# Fitting a nanobody to the strands of a helix-turn-helix protein

An exposed stretch of beta strand poses a mixed chemical problem. Its backbone offers hydrogen bonds, while its side chains place greasy patches beside polar and charged groups. A binder has to cover the former without leaving the latter short of partners. Here the site consists of strands with neighbouring loops and helices, and the target is a helix-turn-helix DNA binding domain protein from an unclassified Caudoviricetes virus.

Target sequence: MAEHNAPLTPARLEKRRELVAAKVTLNGERAVIGGVRNAFATVTSLESGLSCEWAWETVERIVKRDGKFKS

Starting nanobody: QVQLQESGGGLVQAGGSLRLSCAASGSISSDDSMGWYRQAPGKQREFVAISRNGKTLYAGSVKGRFTISRDNAKNTVYLQMNSLEPEDTAVYYCNVNKGYDRYWGQGTQVTVSA

The predicted pose of the binder on its target:
Amino acid sequence: MAEHNAPLTPARLEKRRELVAAKVTLNGERAVIGGVRNAFATVTSLESGLSCEWAWETVERIVKRDGKFKS
Amino acid sequence: QVQLQESGGGLVQAGGSLRLSCAASGSISSDDSMGWYRQAPGKQREFVAISRNGKTLYAGSVKGRFTISRDNAKNTVYLQMNSLEPEDTAVYYCNVNKGYDRYWGQGTQVTVSA
């Protein structure tokens, strides 16, 4: 629950918008990220249509490790 | 308003099993999502499993070991947890999403000892 209390600055919002552009895989299912203004990211499976919530720091870590963006 | 009551948590040795239950008050349809999240001390809340309209989705860390199921007549969701590992130790929270409304239970502790 740590990140949901931090202020949503313009820089943090822009970082989230970059994360939303990345495509991720959730257990072999392609998924999209949303909810840039929400305390938690929304991750929606393109195969099932189901949505779940993830901490933004978790999404950042996964995209950095396995996504299109490099640290 | 939806009120959620979890049960079934406890202490179990690694390799063991537990079944969590969450009964919801009020009207729940198959189009409403019911699911489970968990939070260990010092960590962020993480997704475990969700069910909606007969479909399920699991976190990778629990897929194959945990099974979510629903009894819509009883407004109850279950989490069958098999092959438990110490890393599964957490407070498990029931979640219901009804349109834009999000409801959470108070949580039930699961502790898995080596």
């Amino acid at each position: 629950m740590a990140e949901h209390n931090a202020p949503l600055t313009p820089a943090r919002l822009e970082k989230r918008r970059e994360l939303v552009a990345a495509k991720v895989t959730l257990n072999g299912e392609r998924a999209v990220i949303g909810g840039v203004r929400n305390a938690f990211a929304t991750v929606t499976s393109l195969e099932s249509g189901l949505s779940c919530e993830w901490a933004w720091e978790t999404v950042e870590r996964i995209v950095k490790r396995d996504g299109k963006f490099k640290s | 308003q939806v009120q959620l009551q979890e049960s079934g948590g406890g202490l179990v040795q690694a390799g063991g099993s537990l079944r969590l239950s969450c009964a919801a008050s009020g009207s729940i349809s198959s189009d409403d999502s019911m699911g489970w999240y968990r939070q260990a001390p010092g960590k962020q809340r993480e997704f475990v499993a969700i069910s909606r309209n007969g479909k399920t989705l699991y976190a990778g860390s629990v897929k194959g070991r945990f099974t979510i199921s629903r009894d819509n007549a009883k407004n109850t969701v279950y989490l069958q947890m098999n092959s438990l590992e110490p890393e599964d130790t957490a407070v498990y929270y029931c979640n219901v999403n009804k349109g834009y409304d999000r409801y959470w239970g108070q949580g039930t502790q699961v502790t898995v000892s080596a």

All structures and changes in binding described here are a computational model's predictions, not measurements. Residues are numbered sequentially along each chain, without an antibody numbering scheme.

At the start, the nanobody's CDR2 lies over target L50 and N27, while framework residues Y37 and R45 and CDR3 residue R102 engage target E53. Each design is compared with the reference, meaning the best design so far. Residues belong to the nanobody unless marked as the target's.

## I50->S and R52->W

What happens when CDR2 takes on both I50->S and R52->W? The pair is predicted to be strongly deleterious. Both original side chains rest against target L50, whereas the variant has no reliable pose. Serine offers little greasy surface and tryptophan is bulky and rigid, so either could spoil the fit. The starting design remains the reference.

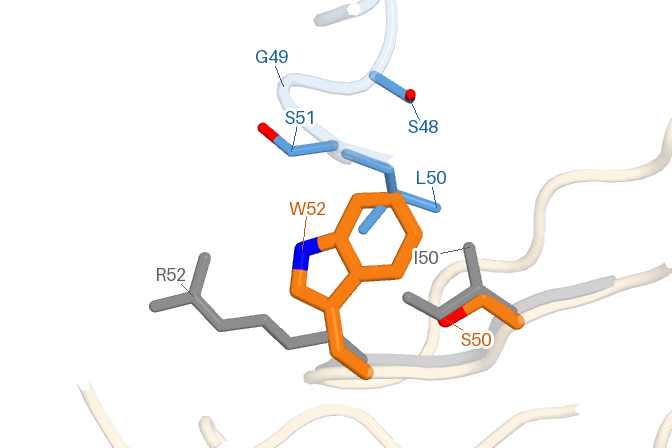
R52->W and I50->S are overlaid on the reference pose near target S48, G49, L50 and S51, with old side chains gray, new ones orange and target residues blue, as in all the close-ups. Here and below, any dashes link polar atoms that lie close in one sampled model; the discussion ignores those that don't recur across predictions.

## R52->Q and L57->V

How do the shorter side chains of R52->Q and L57->V fare? This design is far inferior by the score and is set aside. In the reference, R52 contacts target L50, and L57, also in CDR2, spans target L26 and L50. Valine may lack that reach, though the model cannot place the variant with confidence.

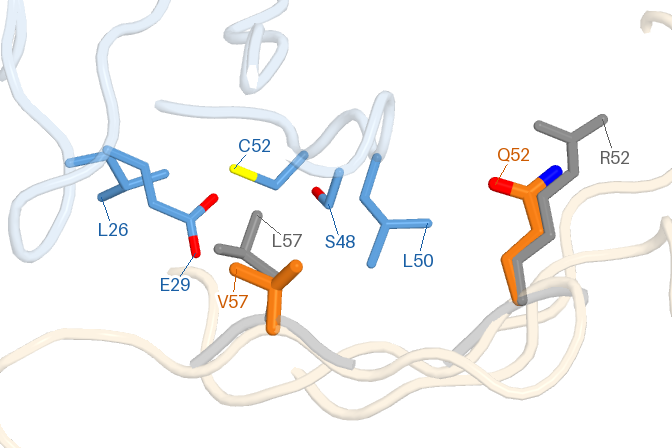
L57->V and R52->Q are overlaid on the reference pose beside target L26, S48 and L50.

## R52->L and Y58->L

Does CDR2 suit the leucines of R52->L and Y58->L? The model predicts substantial harm, and the reference stays. R52 originally lies against target L50, and the backbone of Y58 hydrogen-bonds to target N27. Leucine could in principle serve in both roles, so these contacts do not explain why no dependable pose emerges.

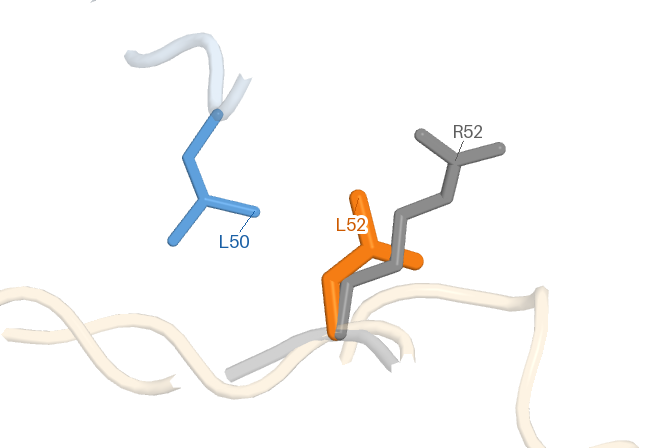
R52->L is overlaid on the reference pose next to target L50.

## K55->H, T56->R and Y58->W

What comes of combining K55->H, T56->R and Y58->W in CDR2? The combination is predicted to be beneficial and becomes the reference.

W58 keeps the backbone hydrogen bond to target N27 and now also packs against that residue, plausibly because its ring system is broader. H55 retains the lysine's contact with target S48 but gives up target L50. R56 only brushes target N27 and L50, much as threonine brushed the latter. Elsewhere, framework Q44 gains contact with target H4. No single mutation can be credited.

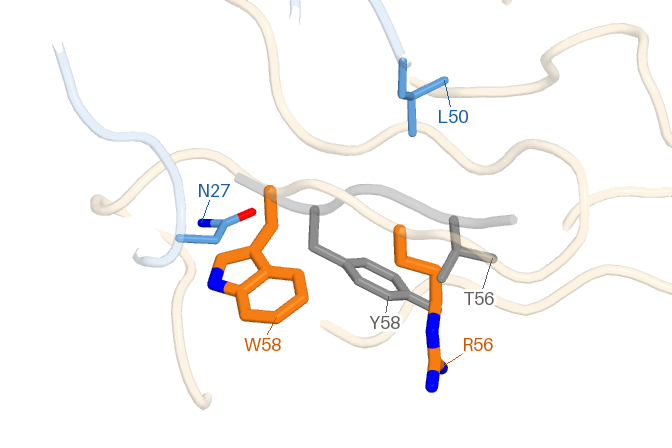
Y58->W and T56->R are shown with target N27 and L50.

## S33->L, S51->A, L57->I and R102->N

What is the effect of S33->L, S51->A, L57->I and R102->N, spread across the CDRs? Together they are predicted to be very harmful and are dropped. The serines, in CDR1 and CDR2, only graze target L50, but L57 nestles against target L26 and L50, and R102 forms a salt bridge with target E53. Uncharged asparagine cannot supply that bridge, which is one possible reason the pose becomes uncertain.

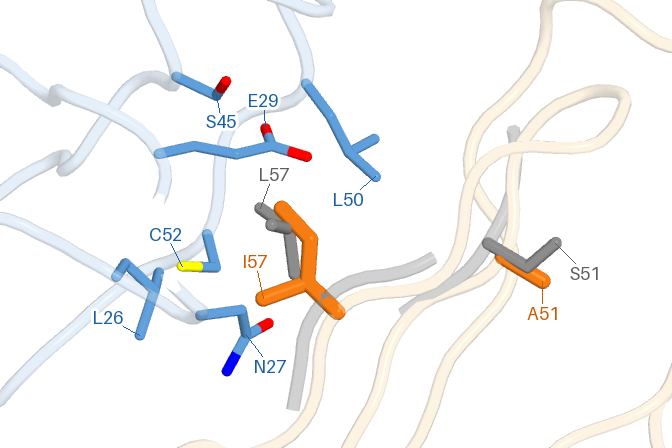
L57->I and S51->A are overlaid on the reference pose near target L26, N27 and L50.

## S33->E, H55->K and W58->Y

What if S33->E accompanies the reversions H55->K and W58->Y? By the score, the result is markedly inferior, so the reference holds.

E33 reaches further than serine, lying against target L50 and hydrogen-bonding to the backbone of target S51. I50 also gains target C52, and R102 packs against target E53. However, K55 only skims target S48, Y58 keeps neither the tryptophan's packing nor its backbone bond to target N27, and Q44 loses target H4. The looser CDR2 contacts may outweigh the gains.

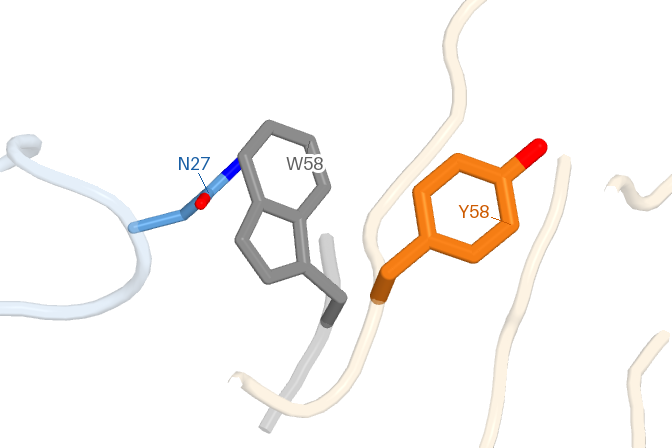
W58->Y is shown beside target N27.

## I50->V, R52->Y, L57->S and R102->L

Where do I50->V, R52->Y, L57->S and R102->L lead? The predicted effect is heavily deleterious, and none is kept. The original CDR2 residues all contact target L50, while R102 pairs with target E53. Serine at 57 removes hydrophobic surface and leucine at 102 removes a charge, but without a credible pose their effects cannot be separated.

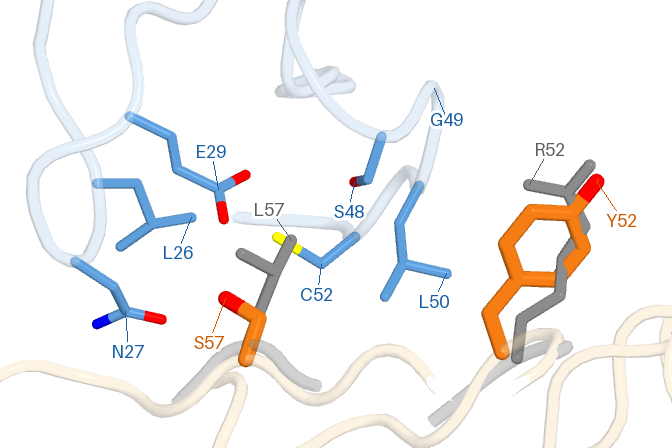
L57->S and R52->Y are overlaid on the reference pose near target L26, S48 and L50.

## S33->N and S51->D

Do the polar swaps S33->N and S51->D matter? They are predicted to be very harmful, leaving the reference unchanged. Both serines make only glancing contact with target L50, and the variant cannot be positioned reliably. An aspartate near a greasy patch could be costly, but such faint contacts explain little.

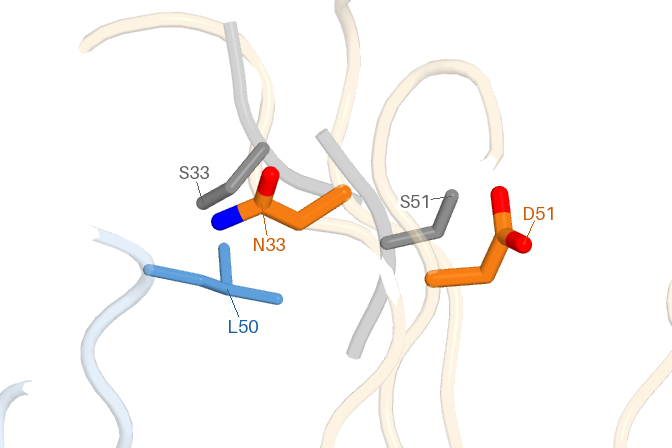
S33->N and S51->D are shown near target L50.

## R52->M, W58->E and A59->Y

How does CDR2 respond to R52->M, W58->E and A59->Y? The design is much inferior by the score and is discarded. In the reference, R52 meets target L50, W58 lies against target N27, and A59 just reaches target W54. Losing the arginine's polar tip or the ring at 58 might matter, although no trustworthy pose is available to check.

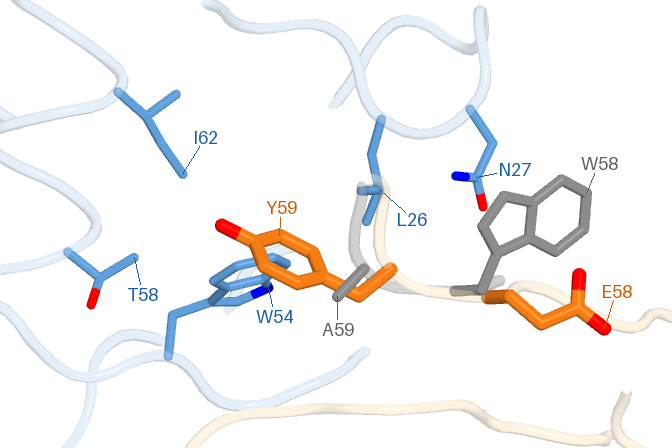
W58->E and A59->Y are overlaid on the reference pose near target N27, W54 and T58.

## S33->P, I50->K and L57->M

What follows from S33->P, I50->K and L57->M? The model rates them as severely deleterious, and they go no further. I50 and L57 provide a nonpolar cover for target L50, which S33 scarcely contacts. Lysine could bury a charge there, and proline could distort CDR1. Both ideas are conjecture, since the variant's placement is unresolved.

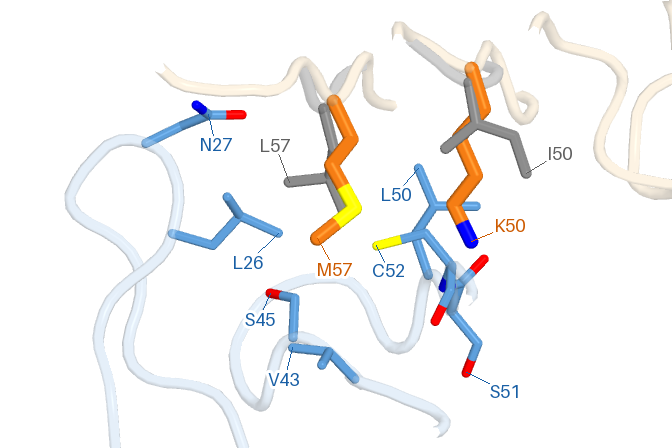
L57->M and I50->K are overlaid on the reference pose near target L26, L50 and C52.

## L57->V and W58->H

What about the neighbouring mutations L57->V and W58->H? They leave the design far inferior to the reference by the score, so it is not retained. Both side chains shrink, which could thin the original packing of L57 on target L26 and L50 and of W58 on target N27. The model finds no convincing arrangement for the variant.

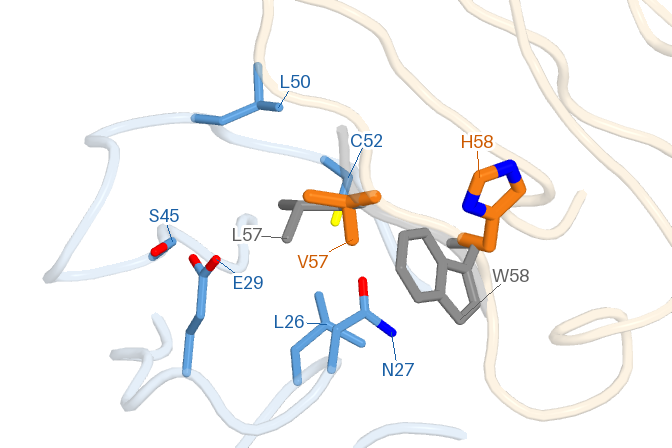
L57->V and W58->H are overlaid on the reference pose beside target L26, N27 and L50.

## S33->G, H55->S, R56->D and L57->I

How does the set S33->G, H55->S, R56->D and L57->I compare? Substantial harm is predicted, and the reference stands. S33 and R56 are marginal contacts, while H55 rests on target S48 and L57 on target L26 and L50. Serine shortens position 55, aspartate reverses the charge at 56, and isoleucine branches closer to the backbone than leucine. Any of these could underlie the uncertain pose.

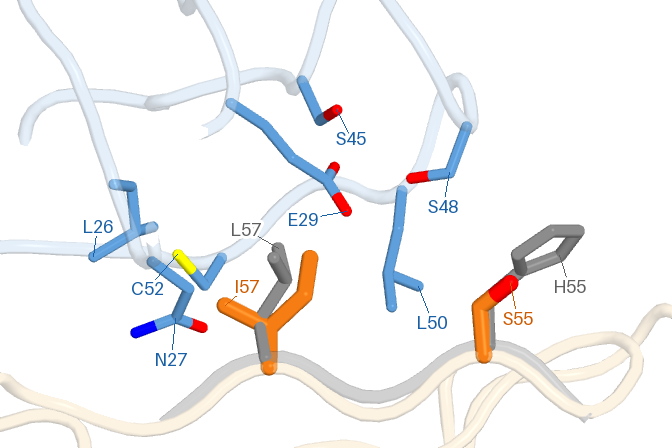
L57->I and H55->S are overlaid on the reference pose near target L26, S48 and L50.

## R56->I and L57->A

What do R56->I and L57->A do to the interface? This pair is predicted to be highly deleterious and is left behind. R56 hardly meets the target, whereas L57 covers target L26 and L50. Trimming leucine to a methyl group is therefore the likelier cause, though the variant gives no firm pose.

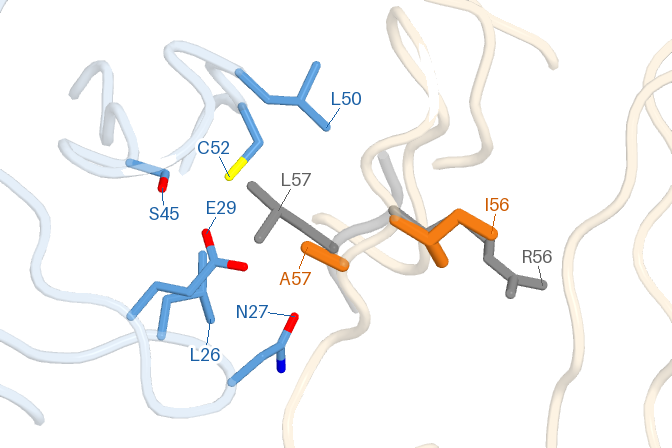
L57->A and R56->I are overlaid on the reference pose beside target L26, N27 and L50.

## H55->L, L57->F and R102->K

Can H55->L, L57->F and R102->K stand in for the current residues? The score finds them greatly inferior, and the reference is unchanged. The originals contact target S48, the target's L26 and L50 patch, and target E53, respectively. Phenylalanine remains greasy and lysine remains positive, so shape may matter as well as chemical class. The variant's own contacts cannot be established.

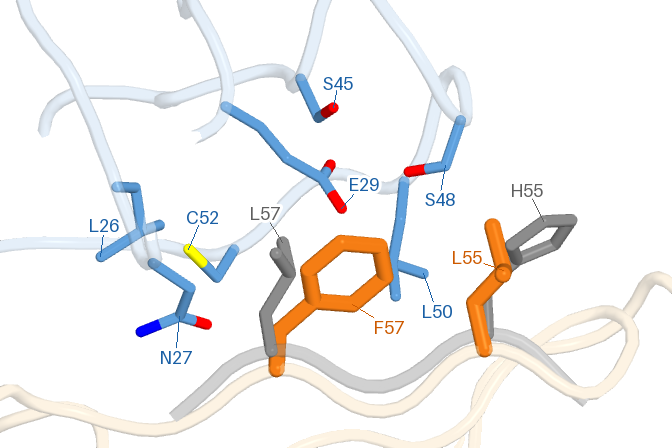
L57->F and H55->L are overlaid on the reference pose near target L26, S48 and L50.

## S33->E, W58->Y, A59->F and Y100->K

What results from S33->E, W58->Y, A59->F and Y100->K? The set is predicted to be helpful and is carried forward as the reference.

Where alanine only grazed target W54, F59 packs against both that residue and target T58, as suits a large aromatic side chain. E33 hydrogen-bonds to the backbone of target S51. Y58 loses the tryptophan's packing but keeps the backbone bond to target N27. Position 100, in CDR3, has no consistent contact before or after. Elsewhere, R52 gains a hydrogen bond to the backbone of target S48, H55 reaches target L50, and R102 packs against target E53.

S33->E and W58->Y scored poorly alongside H55->K, so their company evidently matters. F59 is a plausible contributor, but its effect is not isolated.

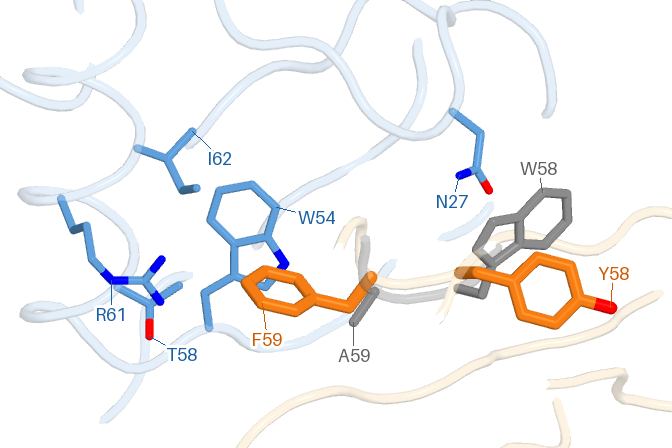
W58->Y and A59->F are shown with target N27, W54 and T58.

## I50->V and L57->V

What happens when I50->V and L57->V each remove a carbon from CDR2? A large deleterious effect is predicted, and the reference is kept. V50 still contacts target L50. V57 retains target L26 and L50 but loses target N27, which leucine reaches in this reference. R52 also loses its bond to the backbone of target S48, suggesting that the loop sits less snugly.

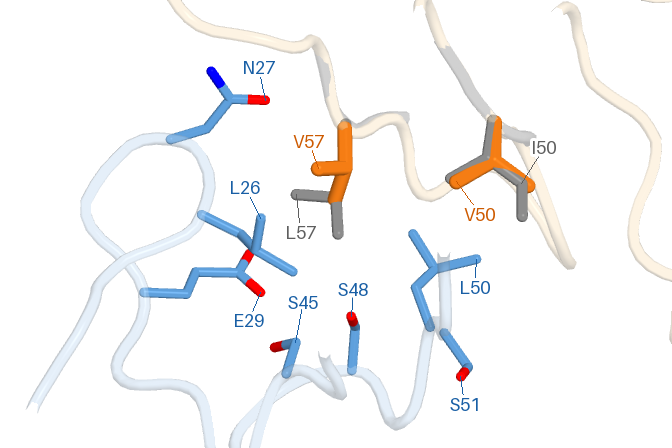
L57->V and I50->V are shown near target L26, N27, S48 and L50.

## I50->V and N97->Y

How does I50->V fare when paired with N97->Y in CDR3? This design is superior by the score and becomes the reference. V50 preserves the isoleucine's contact with target L50. The larger Y97 packs against target S51, which asparagine only brushed, and E33 gains packing there too.

Valine at 50 is thus tolerated in this setting. That points to L57->V as the likelier liability in the previous design, although Y97 could be compensating for a cost at 50.

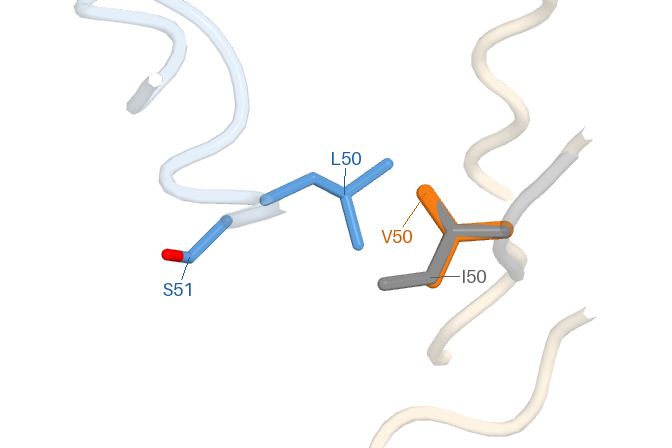
I50->V is shown beside target L50 and S51.

## The resulting nanobody

This last design is the best overall. It is far superior to the start by the score, and its predicted interface is moderately confident. It carries S33->E, I50->V, K55->H, T56->R, A59->F, N97->Y and Y100->K, with position 58 back to tyrosine.

Final sequence: QVQLQESGGGLVQAGGSLRLSCAASGSISSDDEMGWYRQAPGKQREFVAVSRNGHRLYFGSVKGRFTISRDNAKNTVYLQMNSLEPEDTAVYYCNVYKGKDRYWGQGTQVTVSA

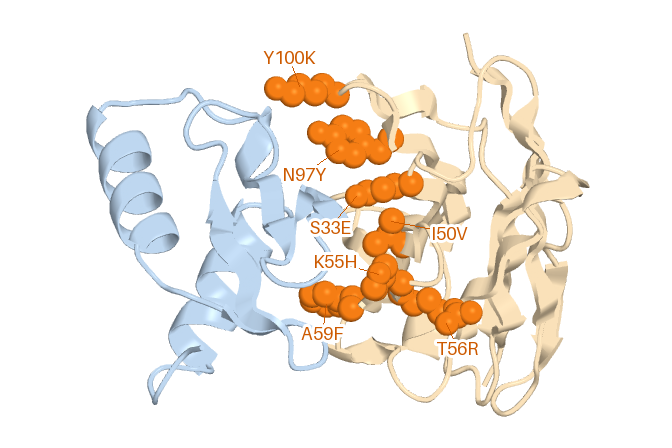
The whole final complex shows the target in pale blue and the nanobody in pale orange, with side chains that differ from the start as orange spheres.

## What this target wants from a binder

The predictions favor a closely fitted CDR2 over target L26 and L50, with leucine at 57, a small branched hydrophobe such as valine or isoleucine at 50, and histidine at 55. They also favor arginine at 52, which can hydrogen-bond to the backbone of target S48. Every design that replaces L57 or R52 scores far worse, though always with other mutations present.

Around this patch, the preferred designs have tyrosine or tryptophan at 58, with its backbone bonded to target N27. In the best design, F59 lies against target W54 and T58, while E33 and Y97 meet target S51. Target E53 is paired with the positive charges of R45 and R102 and contacted by Y37, and framework F47 covers target C52 and W54.

The predictions argue against resizing or reshaping L57, replacing either R52 or R102, and putting polar or charged groups at 50. Because the mutations come in groups, these are preferences for combinations, and even a conservative swap needs judging alongside its neighbours.